The target was DNA-3-methyladenine glycosylase II from Alphaproteobacteria.

Target sequence: MSKLFKLTMLQAIDELGKLDSDIKRAIADYGYPSDRMMPPTFETIARIIIGQQISRQVAEALWKRLEEQQLTSAQHIHKLDPDRLMQVGLSRRKSEYIIGIAQAITDASLDLNWLAQQDGKAIQVHLTSYRGVGIWTADNFRLFALQDFDAWPGGDLALQEAMKTLKELPARPTNAEMSYLSQTWSPYRGAGALMLWHLYAKTRRNGQPI

Starting binder sequence: GLSDEEKEKLLDKLDGVEENLYAARFLSIEAIEKIAAKRGVNADEDPKFKRLKELVYEIFNAGMKKVREARRIVRQ

Predicted structure:
């Protein structure tokens, strides 16, 4: 079996439903999340960085402006002054983060294709070595760009609120409690995150994840 | 006082506020110009549309001033 079968998003969620009856019930009640998987490219990591601290709708508006000005490739961005990206509407710090990633890709110190072949912890450690890439950004890249359905983007308030709803908990779990609660979802913890974001969106009108 | 980690988290929040302000500005200006164009007028010359654009910039500049003030406080 040198050509290993990789689970689709839907298959990973279904496997999780076999492990957790609350997830199985959520699938029945709310259906599956839409497929938002992305290619493992510079554009994808830049979009995740842009999405930090702002809504998906605002991030999409900023990305559209970058596209309109042809500012979406590492080759175009890596030598720019941050002021050029700030003219689009990005903060100085995010502009610096994105330029730094573009430089690393251009000089081959960051090879996304090679990185995609590493185990999830090694990917997280490597990505978080870059300024502006925290654990949340690294684990979102693993989940959405690499389809690592066991990546767990901790520290996400939407996930905490959705876990409270899913498990009928008396209070919103802390980040440490979320780590404990999600342990039994391994190796499908990322599929769990996708279902939790889906539940959050279906039970609220705002605060959608990437 | 605030830890270095807490300061960084607050600075991250302020970056998001800044980016929300930029998005609000450029989306509002775009909408004003589209409405003006549908009515056959230049938004930079028609007094009502020109004033609407000025208000968008005034709101943006006031918001950015508060963001800069908040950053200064966090970094103390």
């Amino acid at each position: 079996m040198s050509k290993l079968f990789k689970l689709t998003m839907l298959q990973a969620i279904d496997e999780l439903g076999k492990l957790d009856s609350d997830i199985k019930r959520a699938i029945a009640d709310y259906g599956y999340p839409s497929d938002r998987m992305m290619p493992p490219t510079f554009e994808t990591i830049a979009r995740i960085i842009i999405g930090q601290q702002i809504s998906r709708q605002v991030a999409e508006a900023l990305w559209k402006r970058l596209e309109e000005q042809q500012l979406t490739s590492a080759q175009h961005i890596h030598k720019l002054d941050p002021d050029r990206l700030m003219q689009v509407g990005l903060s100085r710090r995010k502009s610096e983060y994105i330029i730094g990633i573009a430089q690393a890709i251009t000089d081959a110190s960051l090879d996304l294709n090679w990185l995609a072949q590493q185990d999830g912890k090694a990917i997280q450690v490597h990505l978080t070595s870059y300024r502006g890439v925290g654990i949340w950004t690294a684990d979102n890249f693993r989940l959405f760009a690499l389809q690592d359905f066991d990546a767990w983007p901790g520290g996400d308030l939407a996930l905490q609120e959705a876990m409270k709803t899913l498990k009928e908990l008396p209070a919103r779990p802390t980040n440490a409690e979320m780590s404990y609660l999600s342990q039994t979802w391994s190796p499908y913890r990322g599929a769990g995150a996708l279902m939790l974001w889906h539940l959050y969106a279906k039970t609220r009108r705002n605060g959608q994840p990437i | 006082g605030l830890s270095d980690e807490e300061k960084e988290k607050l600075l991250d929040k302020l970056d998001g506020v800044e980016e929300n302000l930029y998005a609000a500005r450029f989306l509002s200006i775009e909408a004003i110009e589209k409405i003006a164009a549908k009515r056959g007028v230049n938004a930079d010359e028609d007094p009502k549309f020109k004033r609407l654009k000025e208000l968008v910039y005034e709101i943006f500049n006031a918001g950015m001033k508060k963001v800069r003030e908040a950053r200064r406080i966090v970094r103390q």

All structures and binding outcomes described here were predicted by computation, and none was measured.

## Trial 1: p.Glu19Tyr

With p.Glu19Tyr, the binder ranked far worse than the starting sequence, which remained the working design. Binder Glu19 had formed a salt bridge with target Lys94 and hydrogen bonds to the side chain and backbone of target Ser91. The variant could not be placed reliably, but a bulky, neutral phenol probably could not replace that carboxylate.

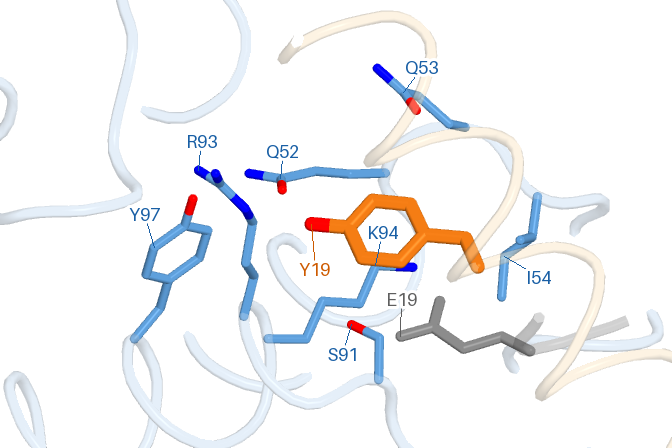
The p.Glu19Tyr edit, old side chain in gray and new in orange, with target residues including Ser91, Arg93 and Lys94 in blue. Dashes in these pictures mark polar contacts in a single prediction; only those that persist from model to model count as bonds in the text.

## Trial 2: p.Asp15Glu and p.Glu18Asp

Together, p.Asp15Glu and p.Glu18Asp ranked worse. Both original binder residues had rested against target Ser91, and Asp15 had paired with target Arg93. The edits preserved charge, suggesting that reach mattered, but the new binding geometry was uncertain and neither edit could be singled out.

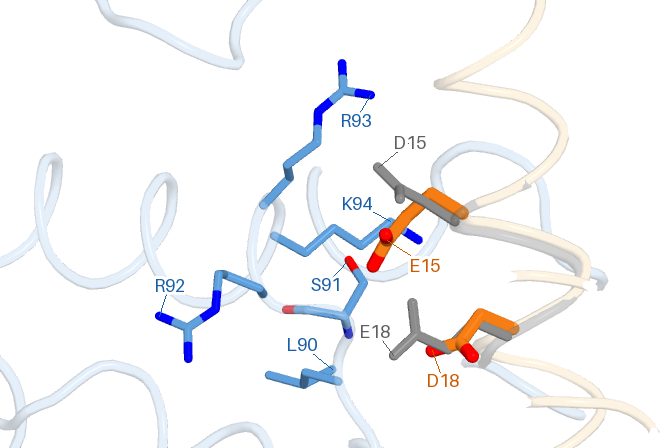
The p.Asp15Glu and p.Glu18Asp edits, overlaid on the earlier pose near target Ser91 and Arg93.

## Trial 3: p.Glu19Tyr and p.Phe26Trp

Combining p.Glu19Tyr with p.Phe26Trp gave a design that ranked far worse. It removed the acid that engaged target Ser91 and Lys94 and enlarged the ring beside target Arg65. No dependable pose emerged, and the tyrosine alone had already caused a large drop.

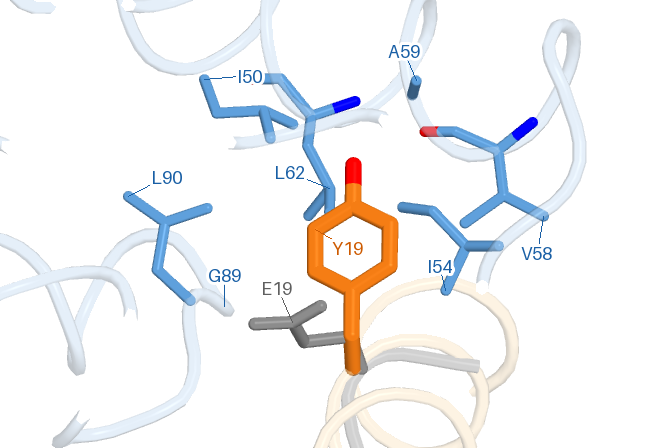
The p.Glu19Tyr edit, overlaid on the earlier pose near target Ile54, Val58 and Leu62.

## Trial 4: p.Phe26Gly

The p.Phe26Gly variant ranked far worse. Binder Phe26 had lain against target Arg65, whose long chain and flat guanidinium group suit an aromatic partner. Glycine presumably gave up that contact and may have loosened the binder's first helix, although the variant's placement was unresolved.

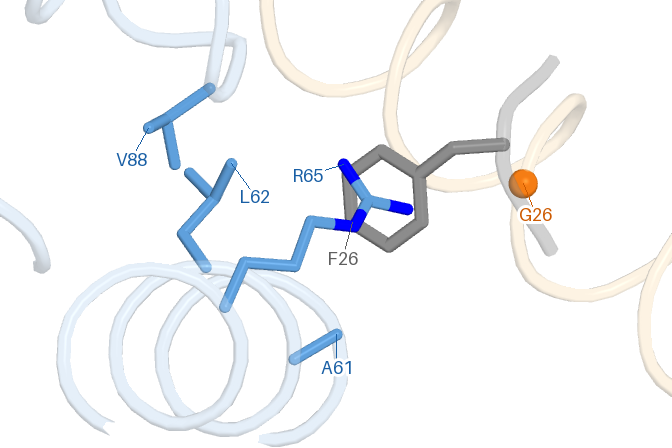
The p.Phe26Gly edit beside target Ala61, Leu62, Arg65 and Val88.

## Trial 5: p.Phe26Trp

On its own, p.Phe26Trp ranked far worse. An aromatic ring was thus not enough beside target Arg65. The larger indole may have fitted poorly where phenylalanine had sat, but there was no trustworthy pose to confirm this.

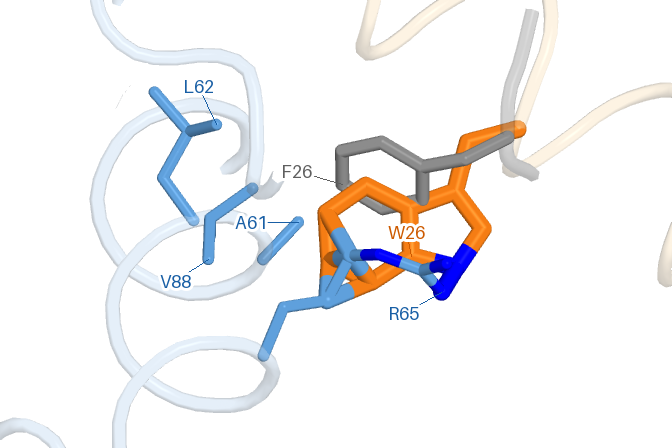
The p.Phe26Trp edit with target Ala61, Leu62, Arg65 and Val88.

## Trial 6: p.Asp15Asn

The p.Asp15Asn variant ranked far better and became the working design. Binder Asp15 had touched target Ser91 and formed a salt bridge with target Arg93, whereas neutral Asn15 simply leaned on the arginine.

The binder also shifted. Its Glu8 and Asp12 lost their salt bridges to target Arg93, while its Glu19 gained one. Binder Asp12 traded packing against target Gln53 for a backbone hydrogen bond, and binder Asn20 gained a hydrogen bond to that glutamine's backbone. The benefit plausibly came from this rearrangement, which let Glu19 engage two positive side chains at once.

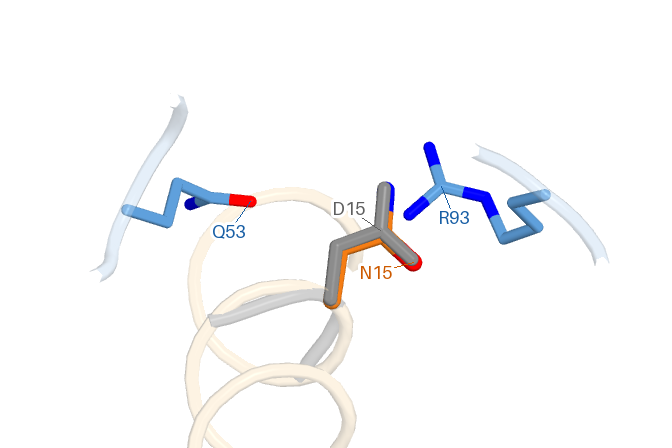
The p.Asp15Asn edit near target Gln53 and Arg93, with the old binder overlaid on the new pose.

## Trial 7: p.Glu19Phe and p.Asn20Ser

The pair p.Glu19Phe and p.Asn20Ser ranked far worse than the new working design. Phenylalanine could not reproduce binder Glu19's polar bonds to target Ser91, Arg93 and Lys94, and serine may have been too short to reach the backbone of target Gln53. The variant's pose was uncertain, and the two effects were not separated.

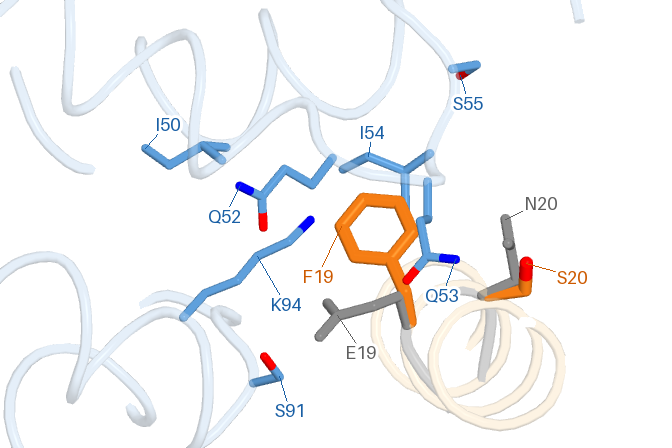
The p.Glu19Phe and p.Asn20Ser edits, overlaid on the earlier pose near target Gln53, Ser91 and Lys94.

## Trial 8: p.Ala23Phe

After p.Ala23Phe, the design ranked far worse. The methyl group of binder Ala23 had sat against target Val58. So close an approach probably left no room for a phenyl ring, though the modelled complex was too uncertain to establish a clash.

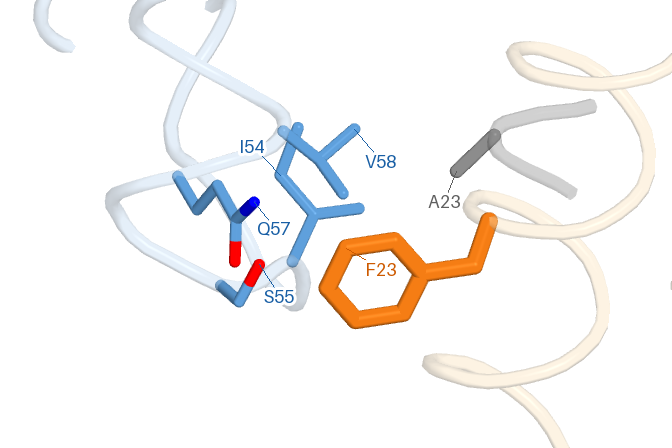
The p.Ala23Phe edit beside target Ile54, Gln57 and Val58.

## Trial 9: p.Glu19Ser and p.Glu30Leu

A variant carrying p.Glu19Ser and p.Glu30Leu ranked far worse. Binder Glu19 had paired with target Arg93 and Lys94, and binder Glu30 with target Arg65. Losing salt bridges was a likely cause, but no reliable pose was obtained and each edit's share was unknown.

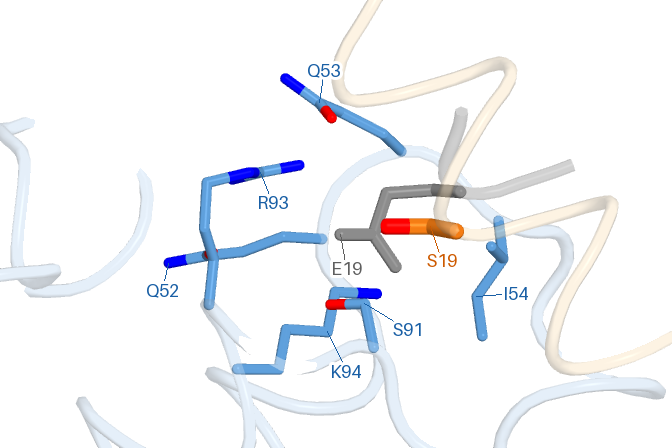
The p.Glu19Ser edit among target Gln53, Ser91, Arg93 and Lys94.

## Trial 10: p.Phe26Met

The edit p.Phe26Met ranked far worse. Binder Phe26 had covered target Ala61, Leu62 and Arg65; methionine kept the last two and touched target Gly89 instead of Ala61. A flexible chain may have been a poor substitute for a flat ring, but the contacts did not explain so large a drop.

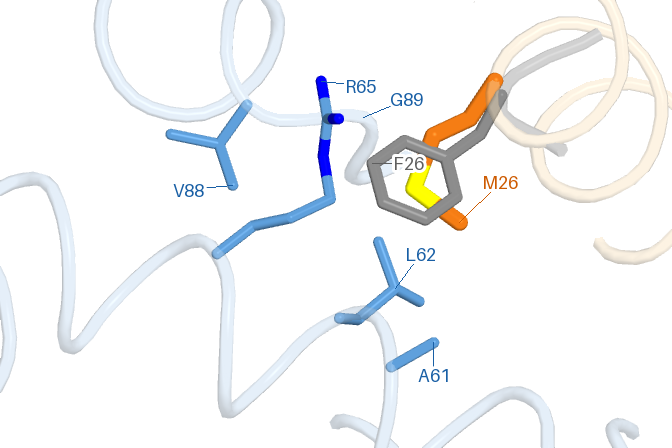
The p.Phe26Met edit with target Ala61, Leu62, Arg65 and Gly89.

## Trial 11: p.Phe26Gly and p.Glu30Tyr

Made together, p.Phe26Gly and p.Glu30Tyr ranked better, and both entered the working design. Binder Gly26 only grazed target residues 87 to 89. Binder Tyr30 replaced the salt bridge to target Arg65 with packing against it, and added a hydrogen bond to target Glu68.

Binder Ala23 moved from target Val58 to Leu62 and formed a backbone-to-backbone hydrogen bond with target Gly89. Target Arg93 lost contact with binder Asn15 but paired with binder Glu18. Glycine alone had fared badly in the starting design, so the tyrosine may have taken over the aromatic role while glycine allowed a closer approach. Neither edit was isolated in this background.

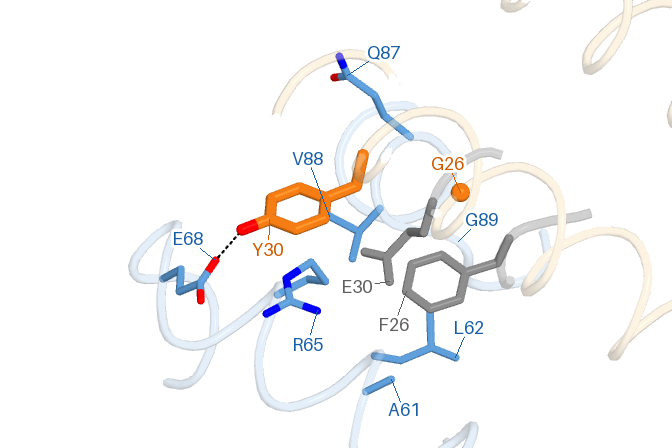
The p.Phe26Gly and p.Glu30Tyr edits near target Arg65, Glu68, Val88 and Gly89.

## Trial 12: p.Ala23Met and p.Tyr30Glu

With p.Ala23Met and p.Tyr30Glu, the binder ranked far worse. Methionine added bulk where alanine had approached target Leu62 and Gly89, while glutamate removed the ring beside target Arg65 and could have repelled target Glu68. Either might have been responsible, and the variant had no well-defined placement.

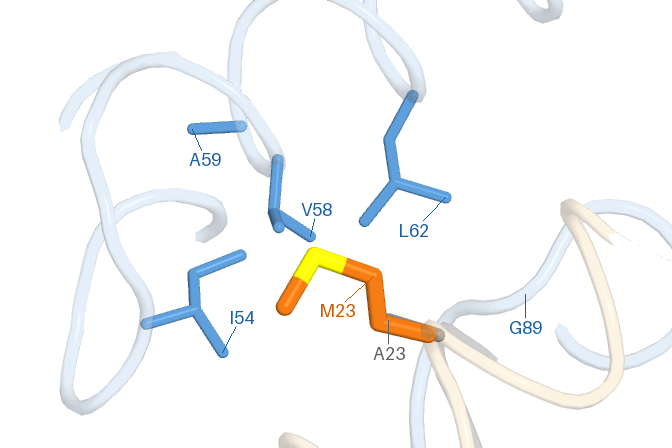
The p.Ala23Met edit, overlaid on the earlier pose near target Val58, Leu62 and Gly89.

## Trial 13: p.Glu19Asp

The edit p.Glu19Asp ranked better and was carried forward. Binder Asp19 kept the hydrogen bond to target Ser91 and the salt bridges to target Arg93 and Lys94, and added contact with target Gln53. Binder Asn15 also returned to the arginine. An acid shorter by one methylene apparently fitted more snugly.

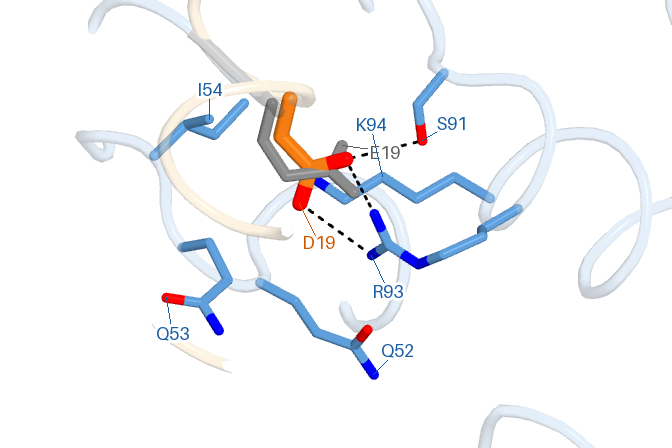
The p.Glu19Asp edit among target Gln53, Ser91, Arg93 and Lys94.

## Trial 14: p.Asp19Gly

The p.Asp19Gly variant ranked far worse. Glycine made none of the aspartate's polar bonds and merely brushed target Ile54 and Gly89. Binder Asp12 and Asn20 also lost backbone-mediated hydrogen bonds with target Gln53, suggesting that the acid had helped hold its neighbours in place.

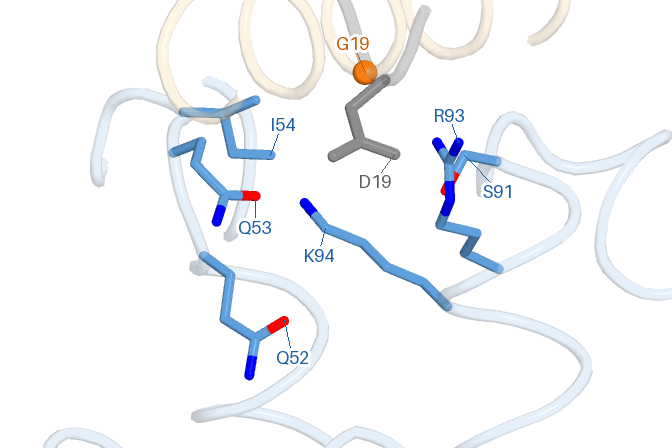
The p.Asp19Gly edit with target Gln53, Ile54, Ser91, Arg93 and Lys94.

## Trial 15: p.Gly26Leu

Introducing p.Gly26Leu made the design rank worse. Leucine reached target Arg65, Val88 and Gly89, and binder Glu18 gained contact with target Ser91. However, binder Ala23 and Arg25 lost their hydrogen bonds to the backbones of target Gly89 and Met86, respectively. The added bulk probably held the helix away from that stretch of the target.

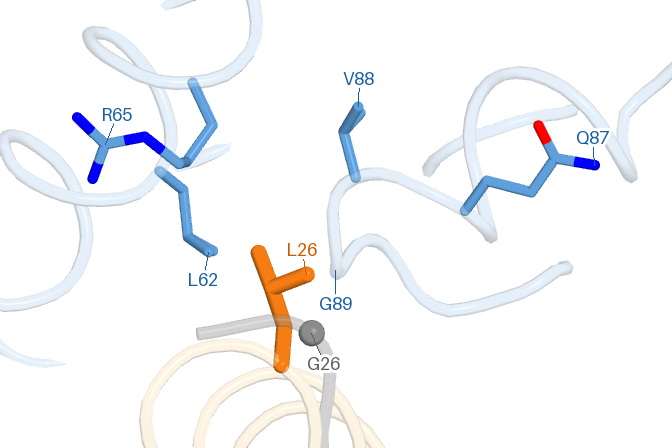
The p.Gly26Leu edit beside target Arg65, Val88 and Gly89.

## Trial 16: p.Asn15Glu

The edit p.Asn15Glu ranked about the same and was not retained. Glutamate kept the contact with target Arg93 and added a salt bridge, perhaps offset by the cost of shedding water. Negative charge at binder position 15 was therefore tolerated in this background.

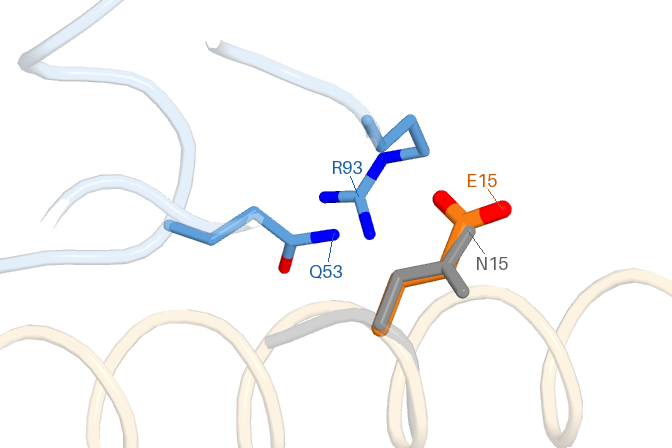
The p.Asn15Glu edit near target Gln53 and Arg93.

## The resulting design

The best design, that of trial 13, carried p.Asp15Asn, p.Glu19Asp, p.Phe26Gly and p.Glu30Tyr. It ranked far better than the start, and its interface was predicted with confidence.

Final binder sequence: GLSDEEKEKLLDKLNGVEDNLYAARGLSIYAIEKIAAKRGVNADEDPKFKRLKELVYEIFNAGMKKVREARRIVRQ

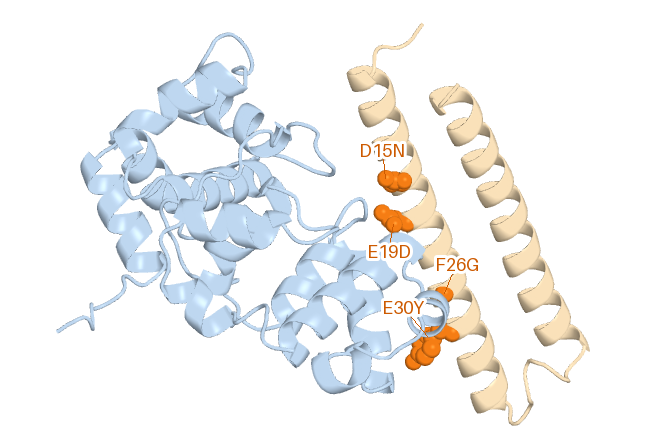
The whole final complex, with the target in pale blue, the binder in pale orange and side chains that differ from the start as orange spheres.

The predictions favored an interface carried by the binder's first helix, with an acid at position 19 engaging target Ser91, Arg93 and Lys94. Aspartate did best, and every variant lacking an acid there ranked far worse. Around it, binder Asp12 and Asn20 hydrogen-bonded to target Gln53, and binder Glu18 paired with target Arg93. At binder position 15, asparagine was preferred to aspartate, and glutamate offered no further gain.

Farther along the helix, the predictions favored small Ala23 and Gly26 together with aromatic Tyr30, which met target Arg65 and Glu68. Binder Tyr22 and Leu27 supplied further packing but were never varied. The changes to avoid were adding bulk at position 23, removing the ring at 26 without providing one at 30, and gaining side-chain contact at the expense of hydrogen bonds to the target's backbone.